Designing a minibinder against an Enterobacterales acetyltransferase

The target is an acetyltransferase from Enterobacterales, with this sequence: MDGLIIDILNEDAEYNLADFDCGETSLNVFLSDHLRRQHNGKILRGYVLQTQDNVPKVLGYYTLSGSCFERATLPSKTQQKKVPYHNVPSVTLGRLAIDKSLHKQGYGSMLVTHAMRVVYRASLAVGVHGLFVEALNDKAKNFYISLGFTALVGENENSLFYPTTSIEKLFPEG

The starting minibinder has this sequence: ELYMAVPRGSTQRLPLPDVTLTARFAEDRNELEFIGDETTTLRLSESGEHETVEVADRTFTAIRRGNVAFVRR

Modelled complex:
Amino acid sequence: MDGLIIDILNEDAEYNLADFDCGETSLNVFLSDHLRRQHNGKILRGYVLQTQDNVPKVLGYYTLSGSCFERATLPSKTQQKKVPYHNVPSVTLGRLAIDKSLHKQGYGSMLVTHAMRVVYRASLAVGVHGLFVEALNDKAKNFYISLGFTALVGENENSLFYPTTSIEKLFPEG
Amino acid sequence: ELYMAVPRGSTQRLPLPDVTLTARFAEDRNELEFIGDETTTLRLSESGEHETVEVADRTFTAIRRGNVAFVRR
Repeated sequence: MDGLIIDILNEDAEYNLADFDCGETSLNVFLSDHLRRQHNGKILRGYVLQTQDNVPKVLGYYTLSGSCFERATLPSKTQQKKVPYHNVPSVTLGRLAIDKSLHKQGYGSMLVTHAMRVVYRASLAVGVHGLFVEALNDKAKNFYISLGFTALVGENENSLFYPTTSIEKLFPEG
Repeated sequence: ELYMAVPRGSTQRLPLPDVTLTARFAEDRNELEFIGDETTTLRLSESGEHETVEVADRTFTAIRRGNVAFVRR
């Protein structure tokens, strides 16, 4: 295997999507049926973990979109006071999937940290307080907690947040 | 360019094409161990600054954020 790379979905490229299986049918179907169209339509940006073949094989992906969430769901008054609005400007990590063949090899954390860098760079041009994610289940929630995400409270109890000020410390040179 | 997150007390294989190398964030110290043919230890800054180490002729950079070490090549 010549190593894997993560890049933004190329609107003009052909990808090998055959046999992709992350263990969640909805995420498999999203890759095959919806990701390219929604990426090209600018309602989200898709990023793919891929081989370096002439027609790259996709072995993982994530999506980012602009969003916001209620300030009141931040877990402390100190965090809430940093935002002078009822809604926190954010970027949502909408989906993240990795082919079963790559499970438990650290690729999940690499996709998330790649997303963090993208969010940081976006925050240099527009206001983004951080990266928001909604966990599908307790396993996903524990995964994001293990990476240092903060669980939200109230109506967002299955959601997690990682602030831009924490992200920027990871990337001091960009 | 790829960061890998290594939570405290965990071990993660680094996705390198030509070498088997793992990183372990110690349970009770701010140390990241790079485990291959030999083991190299990187002490992580208490103030959370980036630290650099050379392992198997490669330069790695790491930063600790709370109980997570983020590592890149």

Every structure and every change in binding described here comes from prediction, with nothing measured.

Problem: With the starting design as the current lead, how does the binder variant E1Q+R65Y compare?

Solution: It comes out behind in the prediction. Binder R65, on strand 7, lies against target K169 and L170. Tyrosine keeps K169, reaches target Y162 and hydrogen-bonds to S166, but leaves L170, and binder H50 loses its hold on L170 too. At the binder's N-terminus, glutamine gives up a faint contact with target R117. The uncovered leucine may matter, but neither swap is tested alone. Both are dropped.

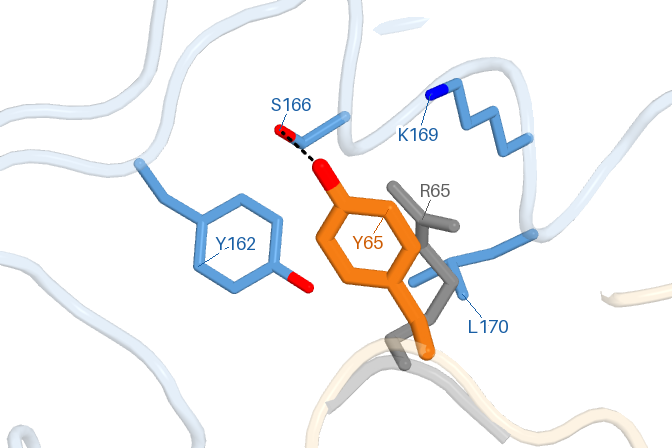
R65Y beside target Y162, S166, K169 and L170, with the old side chain gray, the new one orange and target residues blue. Here and below, any dashes link polar atoms that lie close in one sampled model; the text counts only contacts that most of the models share.

Problem: What happens with H50Y, in a binder loop?

Solution: The variant is predicted to bind far more weakly, and the current lead stays. Histidine hydrogen-bonds to the backbone of target L170 and rests against L170 and P172. With tyrosine, the binder cannot be placed reliably. The longer side chain probably cannot reproduce that close fit to the target's backbone.

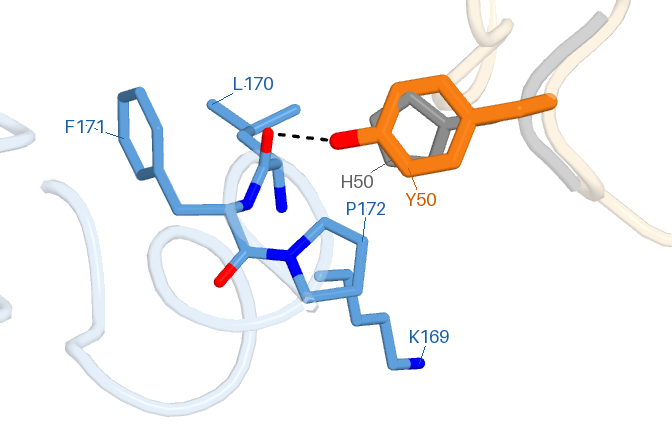
H50Y with target K169, L170, F171 and P172.

Problem: How does strand 1 of the binder respond to A5P?

Solution: This swap falls behind in the prediction and is discarded. Binder A5 makes a backbone hydrogen bond to target S109, whereas the proline variant has no dependable bound structure. Proline lacks an amide hydrogen and restricts backbone shape, so it plausibly disturbs a strand that binds through its main chain.

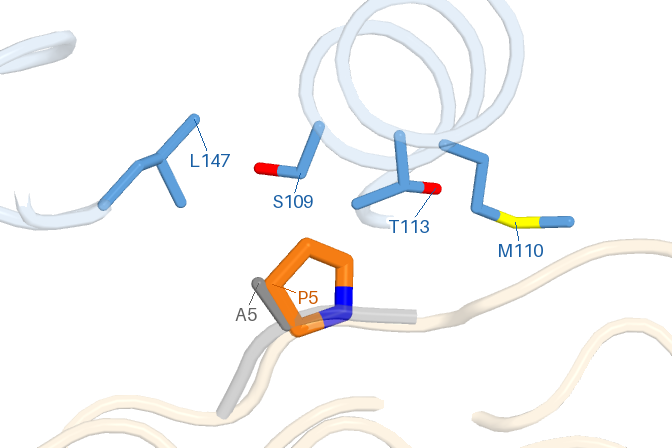
A5P near target S109, M110, T113 and L147.

Problem: What does A62V+R65Q, both on binder strand 7, do?

Solution: Predicted binding stays about the same, so neither swap is kept. Position 62 has no lasting target contact as alanine or valine. Glutamine at 65 leaves target K169, stays against L170, and hydrogen-bonds to Y162 and the backbone of S166. Binder E1 gains a salt bridge to target R117 and binder I63 meets target L170, but binder H50 loses its bond and packing with that leucine. These gains and losses may cancel.

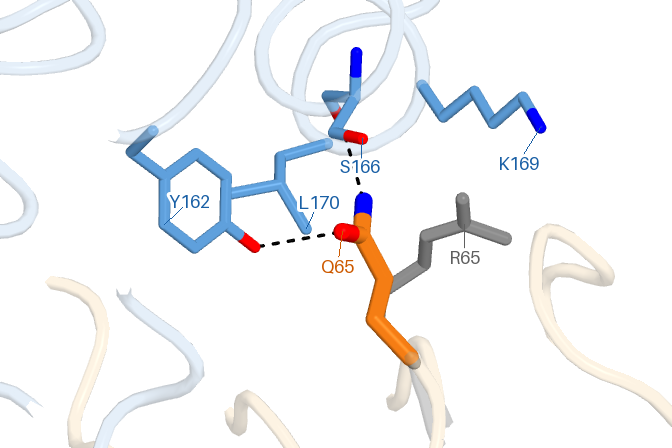
R65Q among target Y162, S166, K169 and L170.

Problem: What follows from A5N, which puts a polar side chain on binder strand 1?

Solution: It comes out far behind in the prediction, and alanine stays. The current lead has a backbone bond from this position to target S109, but the variant's placement is too uncertain to assign contacts. As both proline and asparagine fare worse than alanine, this site may need a small residue that lets the strand lie close to the target helix.

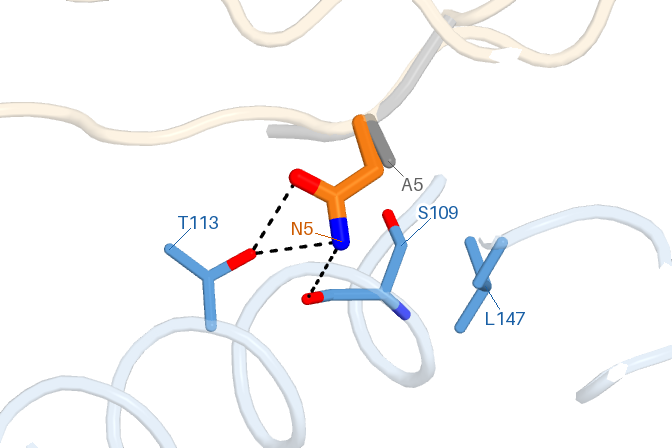
A5N with target S109, T113 and L147.

Problem: How does V68M+F70Y, on binder strand 8, fare?

Solution: Much weaker binding is predicted, and the pair is rejected. Binder V68 sits against target L147, and binder F70 against target T113 and L170. No trustworthy arrangement emerges after the swaps. Both enlarge side chains in a largely nonpolar contact, so crowding is a reasonable guess, though either could be responsible.

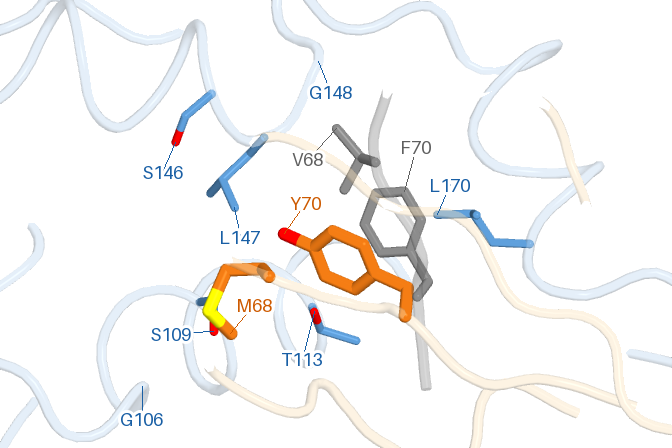
V68M+F70Y with nearby target residues including T113, S146, L147 and L170.

Problem: What is the effect of M4H+Q12Y, on the binder's first two strands?

Solution: The prediction puts it far behind the current lead, which stands. Binder M4 lies over target G106 and M110, while binder Q12 only grazes target Q105 and G106. The variant has no clear docking position. A rigid, polar histidine may fit that glycine and methionine surface less well than flexible methionine does, but the tyrosine could also contribute.

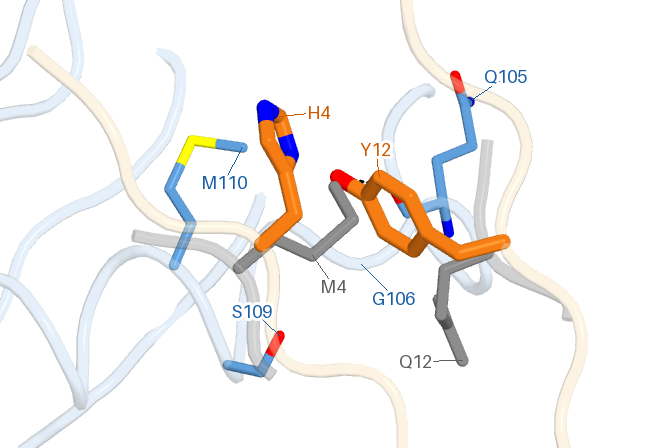
M4H+Q12Y beside target Q105, G106, S109 and M110.

Problem: Where does R65N+F70Y leave the binder?

Solution: It is predicted to bind more weakly and is set aside. Asparagine trades arginine's contacts with target K169 and L170 for a hydrogen bond to target Y162. Tyrosine at 70 bonds to target Y162 and the L147 backbone, keeping L170 but losing T113. Binder P15 also comes away from target Y107, and binder H50 loses packing with target L170. The added hydrogen bonds apparently do not repay the lost packing.

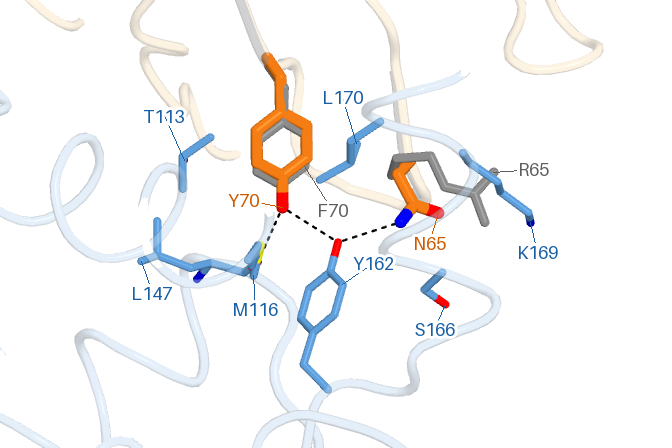
R65N+F70Y with target residues including T113, L147, Y162 and L170.

Problem: What does the single binder swap V68Y do?

Solution: It lands far behind in the prediction, so valine remains. Valine nestles against target L147, while the tyrosine variant cannot be positioned with any certainty. Both variants that enlarge position 68 fare badly, which suggests there is little room beside this leucine.

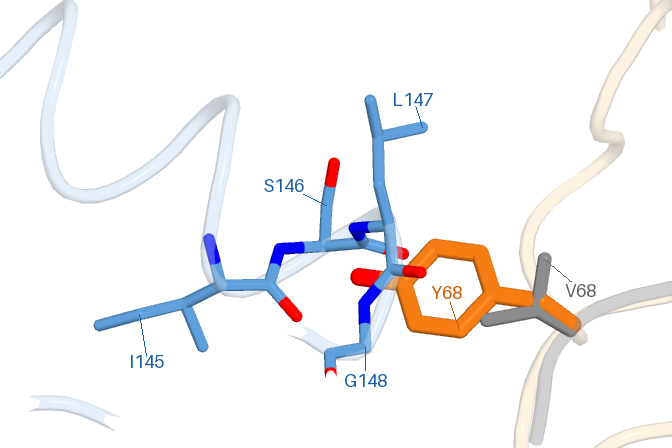
V68Y, laid onto the earlier design's pose, with target I145, S146, L147 and G148.

Problem: How does E1Q+I63K, which makes the binder's charge more positive, compare?

Solution: Predicted binding is far weaker, and neither swap is kept. Binder E1 lightly brushes target R117, as binder I63 does target K169 and L170, and the variant yields no reliable complex. Removing an acid near an arginine and adding a lysine near another lysine may both be electrostatically unfavorable, though such light contacts do not establish the cause.

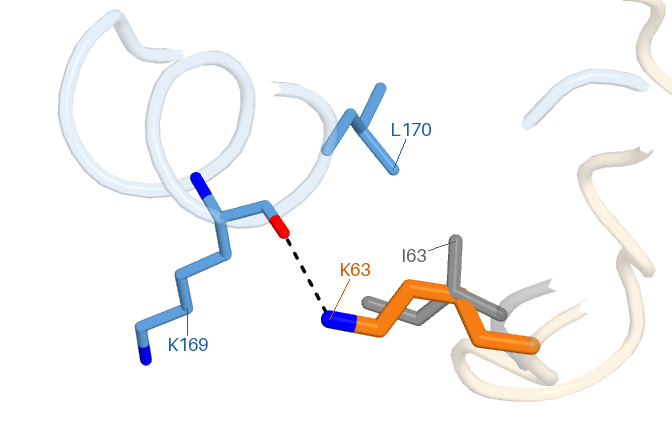
I63K next to target K169 and L170.

Problem: What happens when a binder loop swap joins glutamine at 65, in T20E+R65Q?

Solution: This variant comes out ahead in the prediction and becomes the current lead. Arginine lay against target K169 and L170; glutamine lies against S166 and L170 and hydrogen-bonds to target Y162 and the S166 backbone. This time binder H50 keeps its contacts, which may explain the difference from A62V+R65Q. Binder position 20 has no persistent target contact before or after, so its share is unclear.

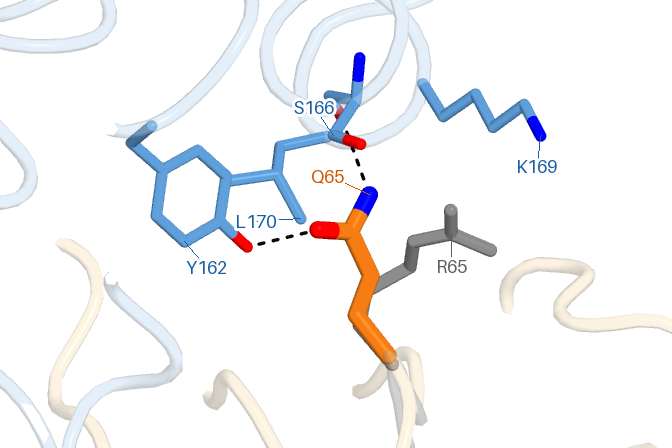
R65Q facing target Y162, S166, K169 and L170.

Problem: What does Q65R do if binder E20 stays in place?

Solution: The reversal is predicted to bind more weakly, so glutamine stays. Arginine touches target K169 and L170 again, but loses the hydrogen bonds to Y162 and S166 and brings its positive charge near that of K169. This variant isolates position 65, and glutamine's advantage probably comes from a neutral amide that can bond while still covering the leucine.

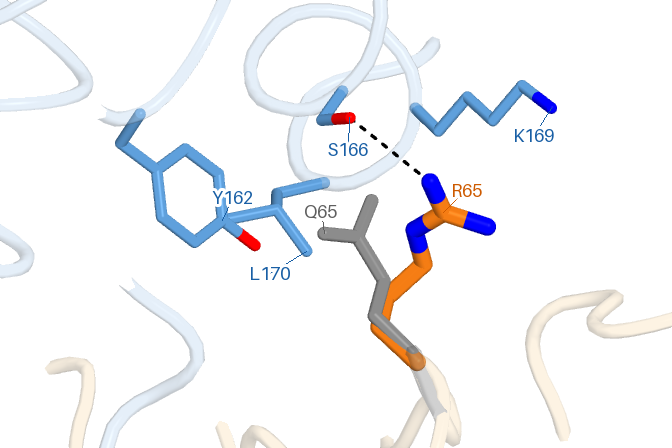
Q65R with target Y162, S166, K169 and L170.

Problem: How does the binder fare with M4A+L16Y?

Solution: It trails the current lead in the prediction and is dropped. Methionine covered target G106 and M110, whereas alanine only skims target S109. Binder L16 had a marginal contact with target D2, and tyrosine holds no stable one. Lost nonpolar packing at position 4 is the likelier cause and fits the M4H+Q12Y result, though neither variant isolates it.

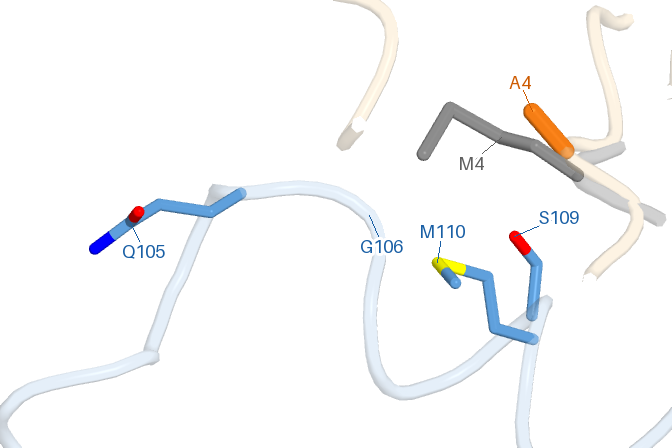
M4A near target Q105, G106, S109 and M110.

Problem: What comes of L16F+P17N, two neighboring swaps in a binder loop?

Solution: The prediction is about level, and the current lead is unchanged. Both original residues only just reach target D2. Phenylalanine grazes target M1, while asparagine rests against target M1 and D2 and hydrogen-bonds to their backbones. Chain ends are often mobile, which may be why these new contacts bring no clear gain.

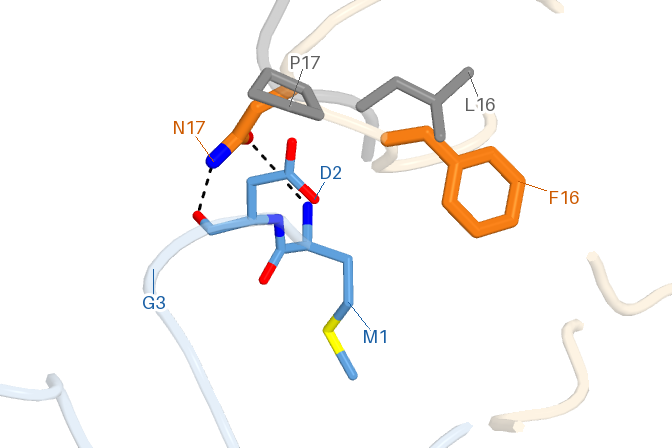
L16F+P17N beside target M1, D2 and G3.

Problem: What is the result of V53T, on binder strand 6?

Solution: It is predicted to bind more tightly and becomes the current lead. Neither valine nor threonine makes a sustained target contact. Elsewhere, binder H50 shifts its hydrogen bond from the backbone of target L170 to that of K169, binder F70 gains target Y162, and binder L2 loses target I6. A small change in how the binder sits is possible, but the contacts do not directly explain the gain.

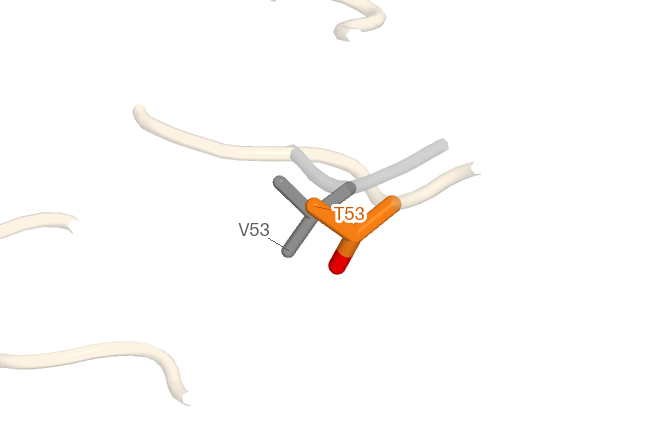
V53T, with no target residue close enough to be drawn.

Problem: How does Q65F+R72T, on binder strands 7 and 8, compare?

Solution: It comes out far behind in the prediction and is not kept. Binder Q65 hydrogen-bonds to target Y162 and S166, and binder R72 sits near the like charge of target R117. The variant has no convincing bound position. Threonine should ease that repulsion, so the bulky phenylalanine, which cannot make glutamine's bonds, is the more natural suspect, though the two effects are not separated.

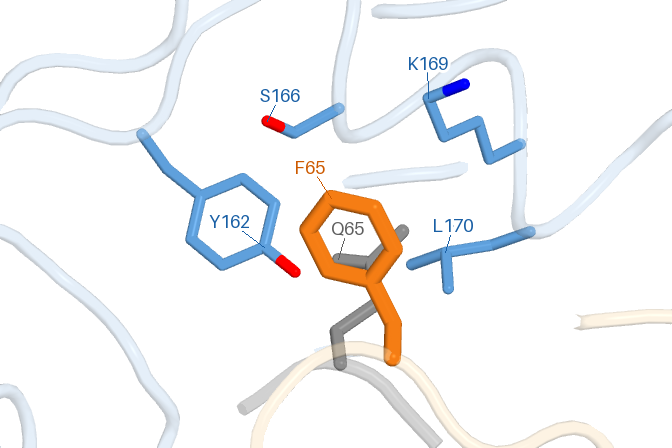
Q65F among target Y162, S166, K169 and L170.

The best design overall carries T20E+V53T+R65Q. It is predicted to bind far more tightly than the starting design, and its interface is modelled with confidence.

Its sequence is: ELYMAVPRGSTQRLPLPDVELTARFAEDRNELEFIGDETTTLRLSESGEHETTEVADRTFTAIRQGNVAFVRR

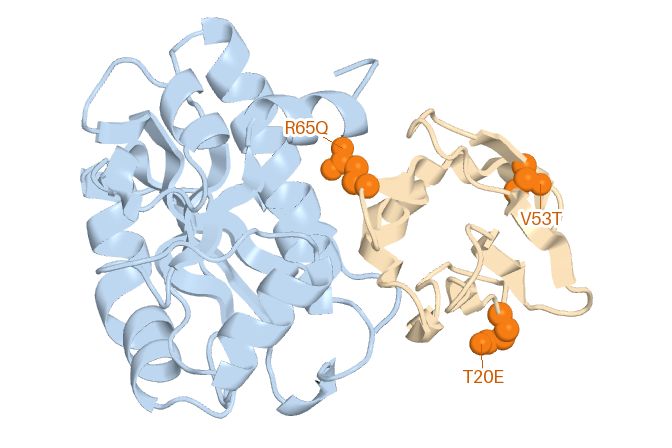
The whole final complex, with the target pale blue, the binder pale orange and side chains that differ from the start as orange spheres.

The predictions favor a binder whose first strand lies close along the target helix bearing S109, M110 and T113. Binder Y3 and A5 supply backbone hydrogen bonds there, and Y3 also reaches target L170 and F171. Position 5 does best as a small alanine, with proline and asparagine to be avoided. Nonpolar binder L2, M4 and P15 gather around target M110, and both variants that replace M4 fall behind. Against target L147, a compact valine is preferred at binder position 68.

Around target Y162, S166, K169 and L170, the predictions favor histidine at binder position 50, glutamine at 65 and, on the evidence of paired swaps only, nonpolar I63 and F70. Glutamine appears to suit the site by combining hydrogen bonds with packing and carrying no charge. At the edges, binder E1 forms a salt bridge with target R117, and binder R13 with target D2. The changes to avoid are positive charge near target K169, large aromatic rings at binder positions 50, 65 and 68, and hydrogen bonds gained at the cost of packing around target L170. Positions away from the interface also deserve a try, as the predicted gain from V53T shows.